Variants of a 63-residue minibinder against a putative two-component response regulator

The target is a putative two-component response regulator from Actinomycetota, and the sequence used may be one domain of it. Proteins of this family typically relay signals received from a partner histidine kinase. All structures and changes in binding described here are computed predictions, not laboratory measurements.

Target sequence: MHILVATDADYVLDEITAALSDPETSFTVCRNGRDVCDVVKRRPPDLAIVDLQIGSMGGMAVTMALRLDESSGLLPHVPVLMLLDRRADLHLAKRSAADGWVVKPLDALTLQHAVAAVLAPEPEPEPEPEVPPPPLPRRPPKRPRKKRSQPDRVHDCTYGV
Starting minibinder sequence: SEEGERAIKKWKLKKFQELFKDTFKHYNKMKKNGDDEKDPQSTLKQLEGLRSYIEEEYPDLLQ

Computed backbone of the complex, before any changes:
Amino acid sequence: MHILVATDADYVLDEITAALSDPETSFTVCRNGRDVCDVVKRRPPDLAIVDLQIGSMGGMAVTMALRLDESSGLLPHVPVLMLLDRRADLHLAKRSAADGWVVKPLDALTLQHAVAAVLAPEPEPEPEPEVPPPPLPRRPPKRPRKKRSQPDRVHDCTYGV
Amino acid sequence: SEEGERAIKKWKLKKFQELFKDTFKHYNKMKKNGDDEKDPQSTLKQLEGLRSYIEEEYPDLLQ
């Protein structure tokens, strides 16, 4: 698993690596929020952990930049776990469309649970066909006036839409 | 194409400006409610970061 960590605070990075290090997990660190989108484009991570307090532009701008690149087709969806200093800042994570959040100080069990929750498959809509009600073809019910009774070759493709 | 890229850039700028405006409205609401236990400094820092980012990324479009 590859995790991007966007923070300029060494203690935050140390707590994340202590909680999430494992032989199959690698980390990429961005200490400047302006670098995040380019780093993600070069090597999309499985998860981005974004510190709200990252310098230069803050975690809201970083997260929104990732979402806009996703919406414009430049990036796949990258799950974002935002790190907050206070629970009162939760609205900032929601407004920037983060997938989850954790309040500092970072506790290893809480962080591991939040990571698992953000990475869990959402109830997938496995291509739900119901998005469109009945797809239906509708042969418009308009009656062709002139040849309502018709030959064998069915060309009565009269459209009434 | 160059026109398509500029259109995407304008769309991104609009989205950042909307985020800024929404966040600013919330900041003002927090101040107006007079909740002294909730310090809005974190929200203000994010607003400053959004504005700085908008000005650095989209200078040609802000004229």

The starting design places two helices against the target. In helix 1, Trp11, Lys12, Lys15, Phe16, Leu19 and Thr23 line a largely nonpolar strip of the target that includes Met60, Met64, Ala65 and Leu68. Lys12 also forms a salt bridge with target Asp69, and His26 hydrogen-bonds to target His91 and Arg95. Helix 2 is more polar. Gln46 hydrogen-bonds to the target backbone at Leu52, Gly59 and Met60, Ser42 and Lys45 reach target Gln53, and Glu56 pairs with target Arg34. Leu50 and Tyr53 add nonpolar contacts with target Ala61 and Met57. Each variant below is compared with the incumbent, the best design at that point.

The first variant carries D39N, in helix 2. Asp39 uses its backbone to hydrogen-bond to target Arg86. Predicted affinity is essentially unchanged, and the incumbent stays. Asn39 makes the same backbone hydrogen bond, which probably explains why losing the side chain's negative charge matters little.

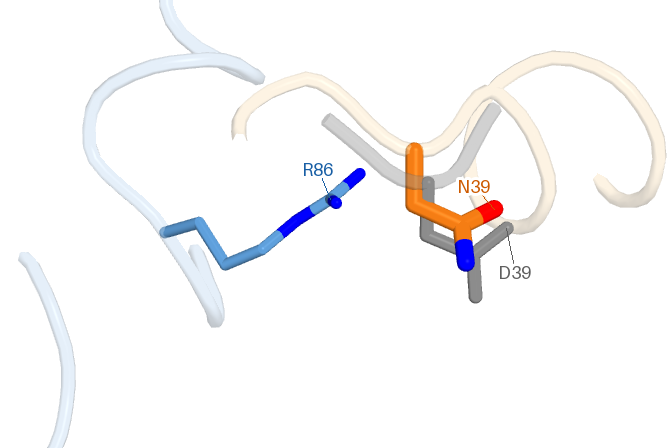
Close-up of D39N with target Arg86, showing the old side chain in gray, the new one in orange and the target residue in blue. Dashes in these pictures mark polar contacts in a single prediction; the text goes by what most predictions agree on, which may be fewer bonds.

F16L changes the middle of helix 1, where Phe16 sits against target Met64, Ala65 and Leu68. This variant is expected to be a stronger binder, and it becomes the incumbent. Leu16 keeps Met64 and Leu68 but gives up Ala65. Elsewhere, Lys12 gains a hydrogen bond to target Ser72, Thr43 gains one to target His91, and Leu50 reaches target Met60. The smaller nonpolar side chain may suit the surface while allowing these extra contacts.

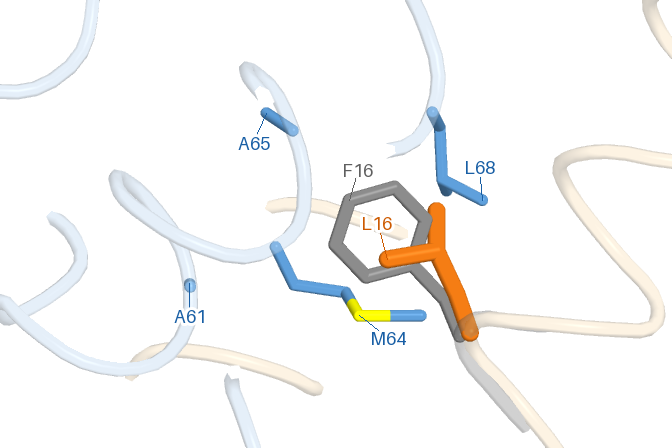
Close-up of F16L with target Ala61, Met64, Ala65 and Leu68.

K45R exchanges one positively charged side chain for another in helix 2. Lys45 hydrogen-bonds to target Gln53. Computed binding holds level, so the mutation is not carried forward. Arg45 makes the same hydrogen bond, and the match in charge and contact is a likely reason for the similar result.

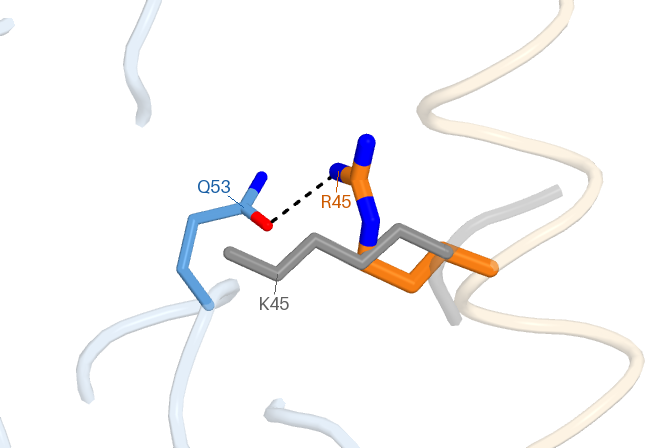
Close-up of K45R with target Gln53.

The next variant tests L50K, also in helix 2, where Leu50 rests on target Met60 and Ala61. Predicted affinity decreases sharply, and the incumbent is retained. The modelled pose is different: Lys50 hydrogen-bonds to the backbone of target Gln53 and Ile54 and contacts Met57 and Gly58. A charged side chain is probably a poor replacement for leucine on this nonpolar patch, even with new hydrogen bonds.

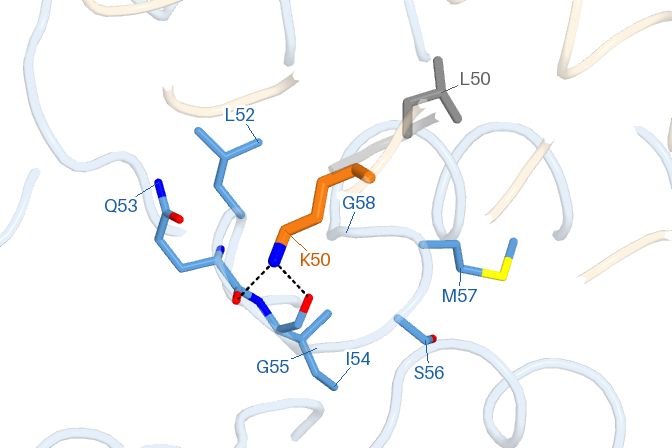
Close-up of L50K with target Leu52 through Gly58, the old binder laid onto the new pose.

S52G removes a side chain in helix 2 that hydrogen-bonds to target Arg34. Computed binding barely moves, and Ser52 stays in the incumbent. Gly52 has no lasting contact with the target, so the lost hydrogen bond appears to contribute little by itself.

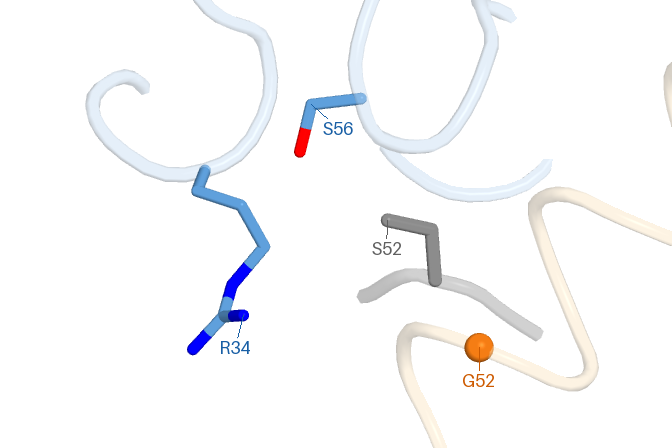
Close-up of S52G with target Arg34 and Ser56.

With Y53P, the mutation falls at a helix 2 residue whose aromatic ring lies against target Met57 and Ala65. The variant is expected to be a much weaker binder and is set aside. Pro53 still touches Met57 but not Ala65, and the hydrogen bonds from Lys12 to target Ser72 and from Thr43 to target His91 disappear. Proline fits poorly inside a helix, which may explain effects that extend beyond its own position.

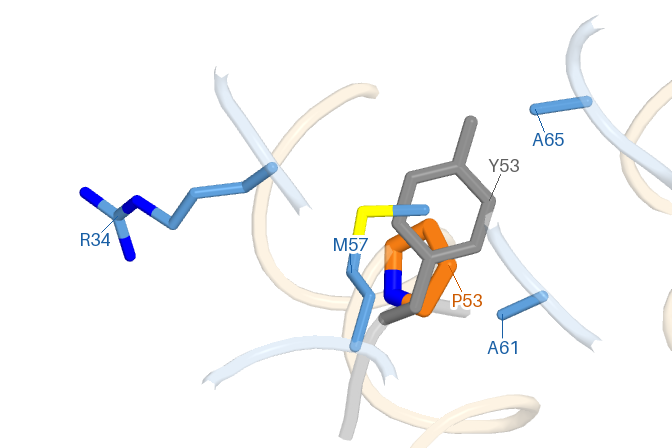
Close-up of Y53P with target Arg34, Met57, Ala61 and Ala65.

Q46N shortens a central side chain of helix 2. Gln46 hydrogen-bonds to the backbone of target Leu52, Gly59 and Met60, and it also contacts Leu52, Gly58, Met60 and Leu92. Predicted affinity stays about where it was, leaving the incumbent in place. Asn46 reproduces every one of these contacts, presumably because it carries the same amide group.

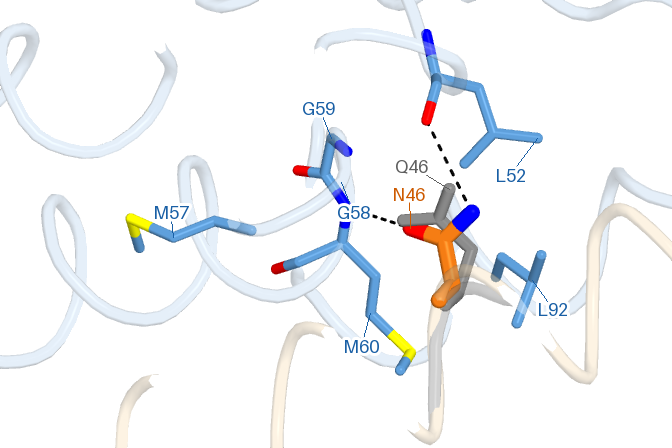
Close-up of Q46N with target Leu52, Met57, Gly58, Gly59, Met60 and Leu92, the old binder laid onto the new pose.

In helix 1, K15R alters a lysine that lies along target Leu68. The variant is predicted to bind about as well as the incumbent, which does not change. Arg15 keeps Leu68 and adds target Met64, but this additional contact brings no clear predicted benefit.

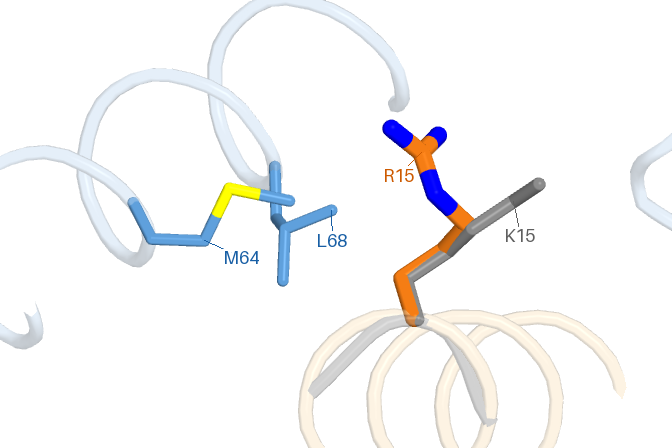
Close-up of K15R with target Met64 and Leu68, the old binder laid onto the new pose.

L19R puts a positive charge farther along helix 1, where Leu19 touches target Met60, Met64 and Arg95. Computed binding shows no clear change, so Leu19 remains. Arg19 keeps all three contacts and hydrogen-bonds to the backbone of Arg95, although its charge lies near that residue's like charge. Asp22 also gains a salt bridge with Arg95, and Leu50 reaches Met64. The favorable and unfavorable charge effects may roughly cancel.

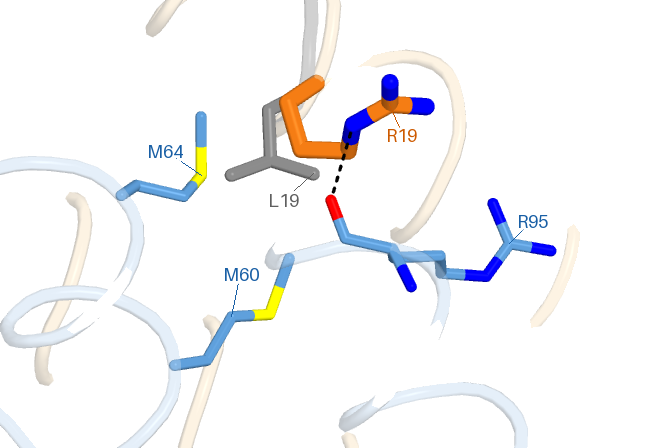
Close-up of L19R with target Met60, Met64 and Arg95, the old binder laid onto the new pose.

At the same position, L19Y replaces leucine with a larger aromatic residue bearing a hydroxyl group. The old contacts are again target Met60, Met64 and Arg95. This time predicted affinity goes down, and the incumbent stands. Tyr19 keeps Met64 and meets Leu68 but loses Met60 and Arg95. Hydrogen bonds from Lys12 to target Ser72 and from Ser52 to target Arg34 also vanish, as does Leu16's contact with Met64. The loss of local contacts is a plausible cause.

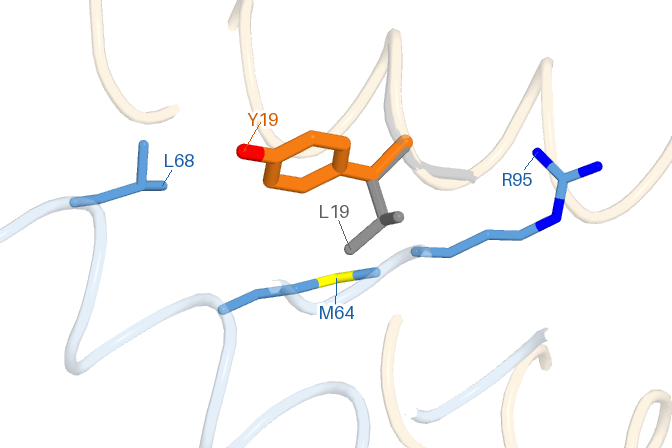
Close-up of L19Y with target Met64, Leu68 and Arg95, the old binder laid onto the new pose.

S42L brings a nonpolar side chain to the start of helix 2, replacing a serine that hydrogen-bonds to target Asp89. Predicted affinity is much the same, and the mutation is not kept. The pose shifts, and Leu42 rests on target Arg86. Asp22 gains a salt bridge with target Arg95, and Thr43 trades its hydrogen bond to His91 for one to Arg86, while Gln46 loses its packing against Met60. These gains and losses may offset one another.

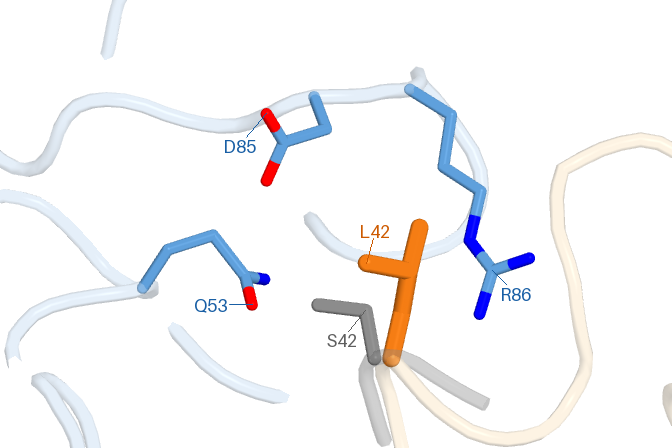
Close-up of S42L with target Gln53, Asp85 and Arg86, the old binder laid onto the new pose.

E56S removes a negative charge near the end of helix 2, where Glu56 both contacts target Arg34 and forms a salt bridge with it. Computed binding remains similar, and Glu56 is retained. Ser56 hydrogen-bonds to Arg34 instead, so a polar link may be enough to make up for the lost charge pairing.

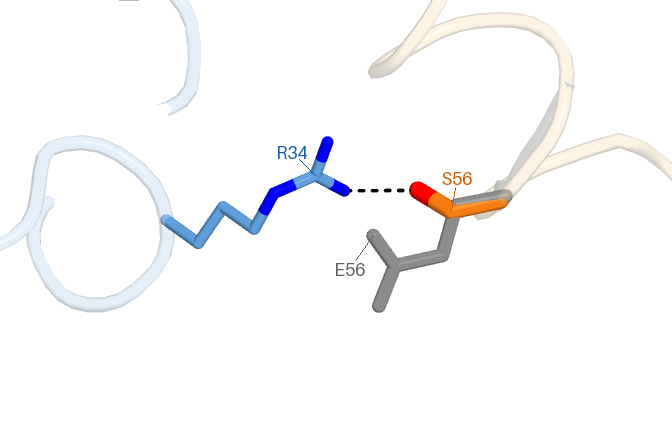
Close-up of E56S with target Arg34, the old binder laid onto the new pose.

Q46Y returns to the glutamine that hydrogen-bonds to the target backbone at Leu52, Gly59 and Met60. The variant is expected to be a weaker binder, and Gln46 is kept. The pose shifts, leaving Tyr46 against target Leu52, Gln53 and Leu92 without those backbone hydrogen bonds. Lys12 and Lys45 also lose theirs to target Ser72 and Gln53. The bulkier ring probably cannot replace the amide's polar contacts.

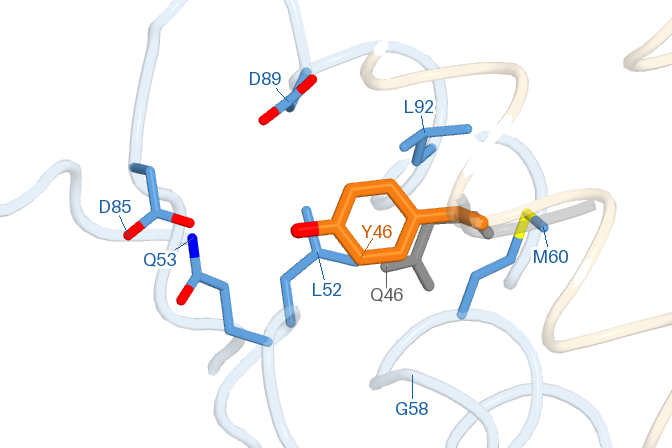
Close-up of Q46Y with target Leu52, Gln53, Gly58, Met60, Asp85, Asp89 and Leu92.

I8V trims a nonpolar side chain near the start of helix 1, where Ile8 makes only marginal contact with target Ser72. Predicted affinity is effectively level, so the incumbent remains. Val8 makes the same slight contact, consistent with a small change at the edge of the interface.

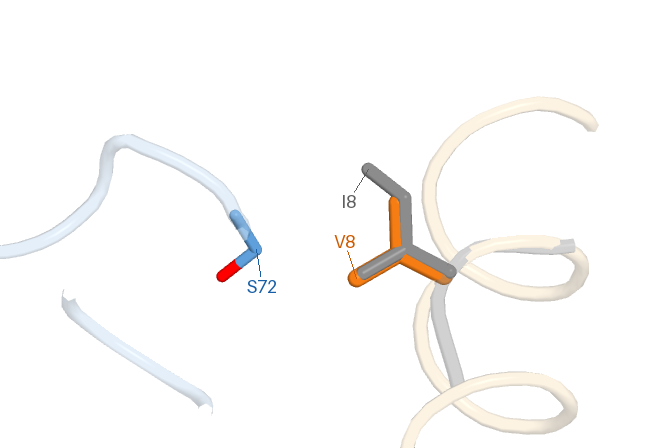
Close-up of I8V with target Ser72.

L19F places a different aromatic ring where Leu19 contacts target Met60, Met64 and Arg95. This variant is predicted to bind about equally well and does not replace the incumbent. Phe19 keeps all three contacts and adds Ser96, although the pose shifts. Trp11 gains target Ser72 and Asp22 makes a backbone hydrogen bond to Arg95, but Lys12 loses its hydrogen bond to Ser72 and comes near target Lys41, a like charge. Leu16 and His26 also lose contacts with Met64 and His91. Keeping the local nonpolar contacts may compensate for the losses elsewhere.

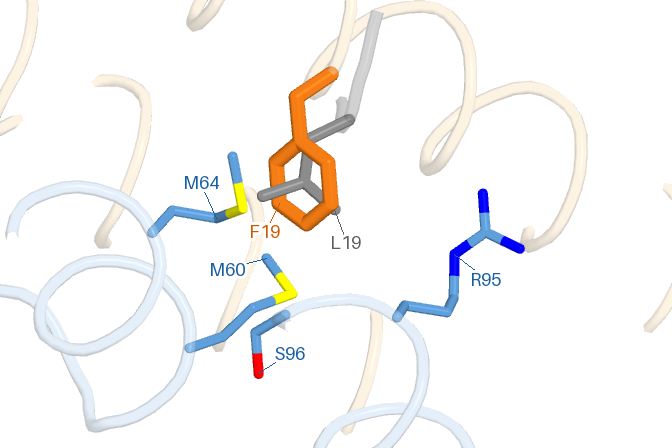
Close-up of L19F with target Met60, Met64, Arg95 and Ser96.

Q46M replaces the same central amide with a nonpolar side chain of similar length. As before, Gln46 hydrogen-bonds to the backbone of target Leu52, Gly59 and Met60. Computed binding drops heavily, and the mutation is rejected. Met46 touches only Leu52 and Gly58. Some contacts appear elsewhere, including a salt bridge between Asp22 and target Arg95, but Ser42 and Lys45 lose hydrogen bonds to target Asp89 and Gln53. Methionine cannot replace the amide's hydrogen bonds, a likely contributor to the drop.

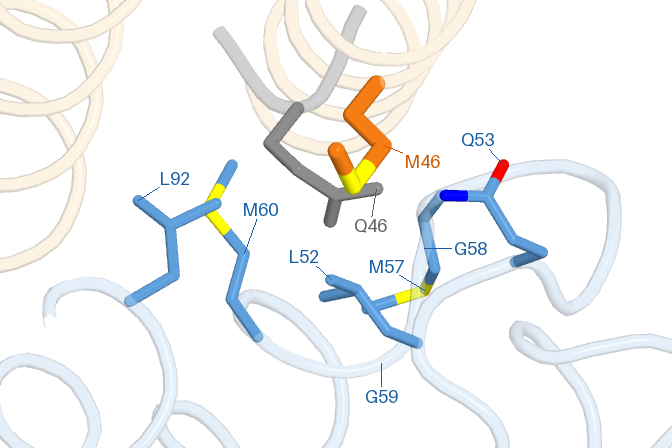
Close-up of Q46M with target Leu52, Gln53, Met57, Gly58, Gly59, Met60 and Leu92.

P40I lies near the start of helix 2, where Pro40 has no lasting contact with the target. Predicted affinity increases, and the variant becomes the incumbent. Ile40 makes no lasting contact either. The pose shifts, bringing Asp39 against target Ala88, while Lys12, Gln46 and Ser52 lose contacts with Ser72, Met60 and Arg34, respectively. The listed contacts do not explain the gain.

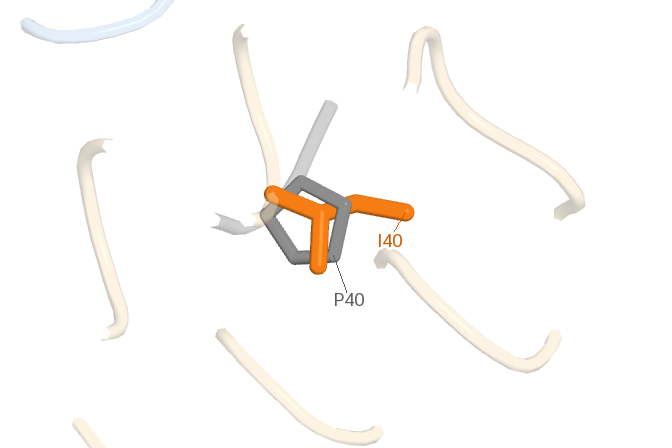
Close-up of P40I, with no target residue close enough to be drawn.

E56Y, made in this new incumbent, replaces the glutamate that contacts and pairs with target Arg34. The result is no clear change in predicted affinity, and Glu56 stays. Tyr56 still rests on Arg34, and Ser52 gains a hydrogen bond to the same residue. Together these contacts may make up for the lost salt bridge.

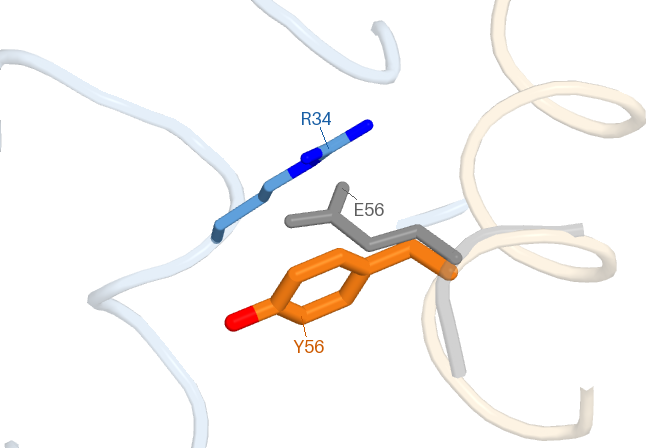
Close-up of E56Y with target Arg34.

Y53F removes only the hydroxyl from a tyrosine that contacts target Met57 and Ala65. Computed binding is nearly unchanged, and Tyr53 is retained. Phe53 keeps both contacts and adds Arg34, suggesting that the aromatic ring matters more here than the hydroxyl.

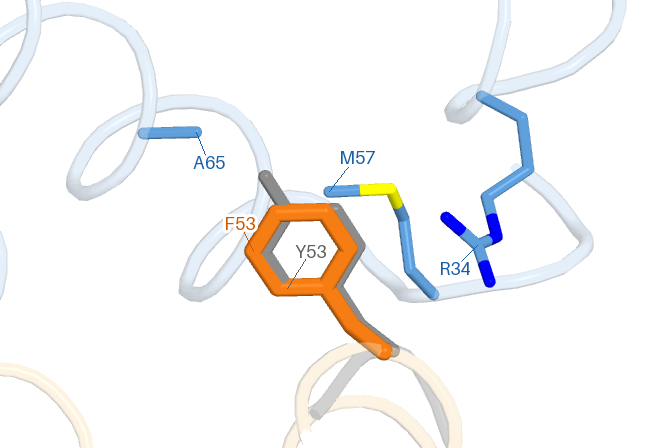
Close-up of Y53F with target Arg34, Met57 and Ala65.

The overall best design therefore combines F16L and P40I, and it is predicted to bind far more strongly than the starting design.

Final minibinder sequence: SEEGERAIKKWKLKKLQELFKDTFKHYNKMKKNGDDEKDIQSTLKQLEGLRSYIEEEYPDLLQ

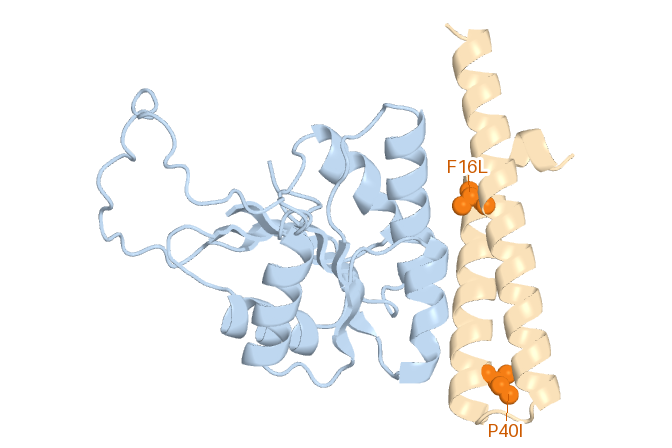
The whole final complex, with the target in pale blue, the binder in pale orange and the side chains that differ from the start as orange spheres.

For this target, the predictions favor a nonpolar face on helix 1 set against Met60, Met64 and Leu68. Leucine is preferred to phenylalanine at position 16. Position 19 accepts leucine, phenylalanine or arginine, all of which keep Met60, Met64 and Arg95 in contact, but tyrosine is less favorable. On helix 2, position 46 calls for an amide that can hydrogen-bond to the target backbone: glutamine and asparagine perform alike, whereas tyrosine and especially methionine are predicted to weaken binding. Position 50 favors leucine over lysine against Met60 and Ala61, and position 53 favors an aromatic ring over proline.

Other positions appear more forgiving. Either positive side chain serves at 15 and 45, and position 56 tolerates glutamate, serine or tyrosine near Arg34. The single mutations tried at 8, 39, 42 and 52 also make little predicted difference. Isoleucine is favored over proline at position 40, but the reason remains unclear. The main things to avoid are a charge at position 50, proline at position 53 and the loss of the amide at position 46. A new contact alone is not a reliable sign of stronger predicted binding, since several variants gain contacts without improving.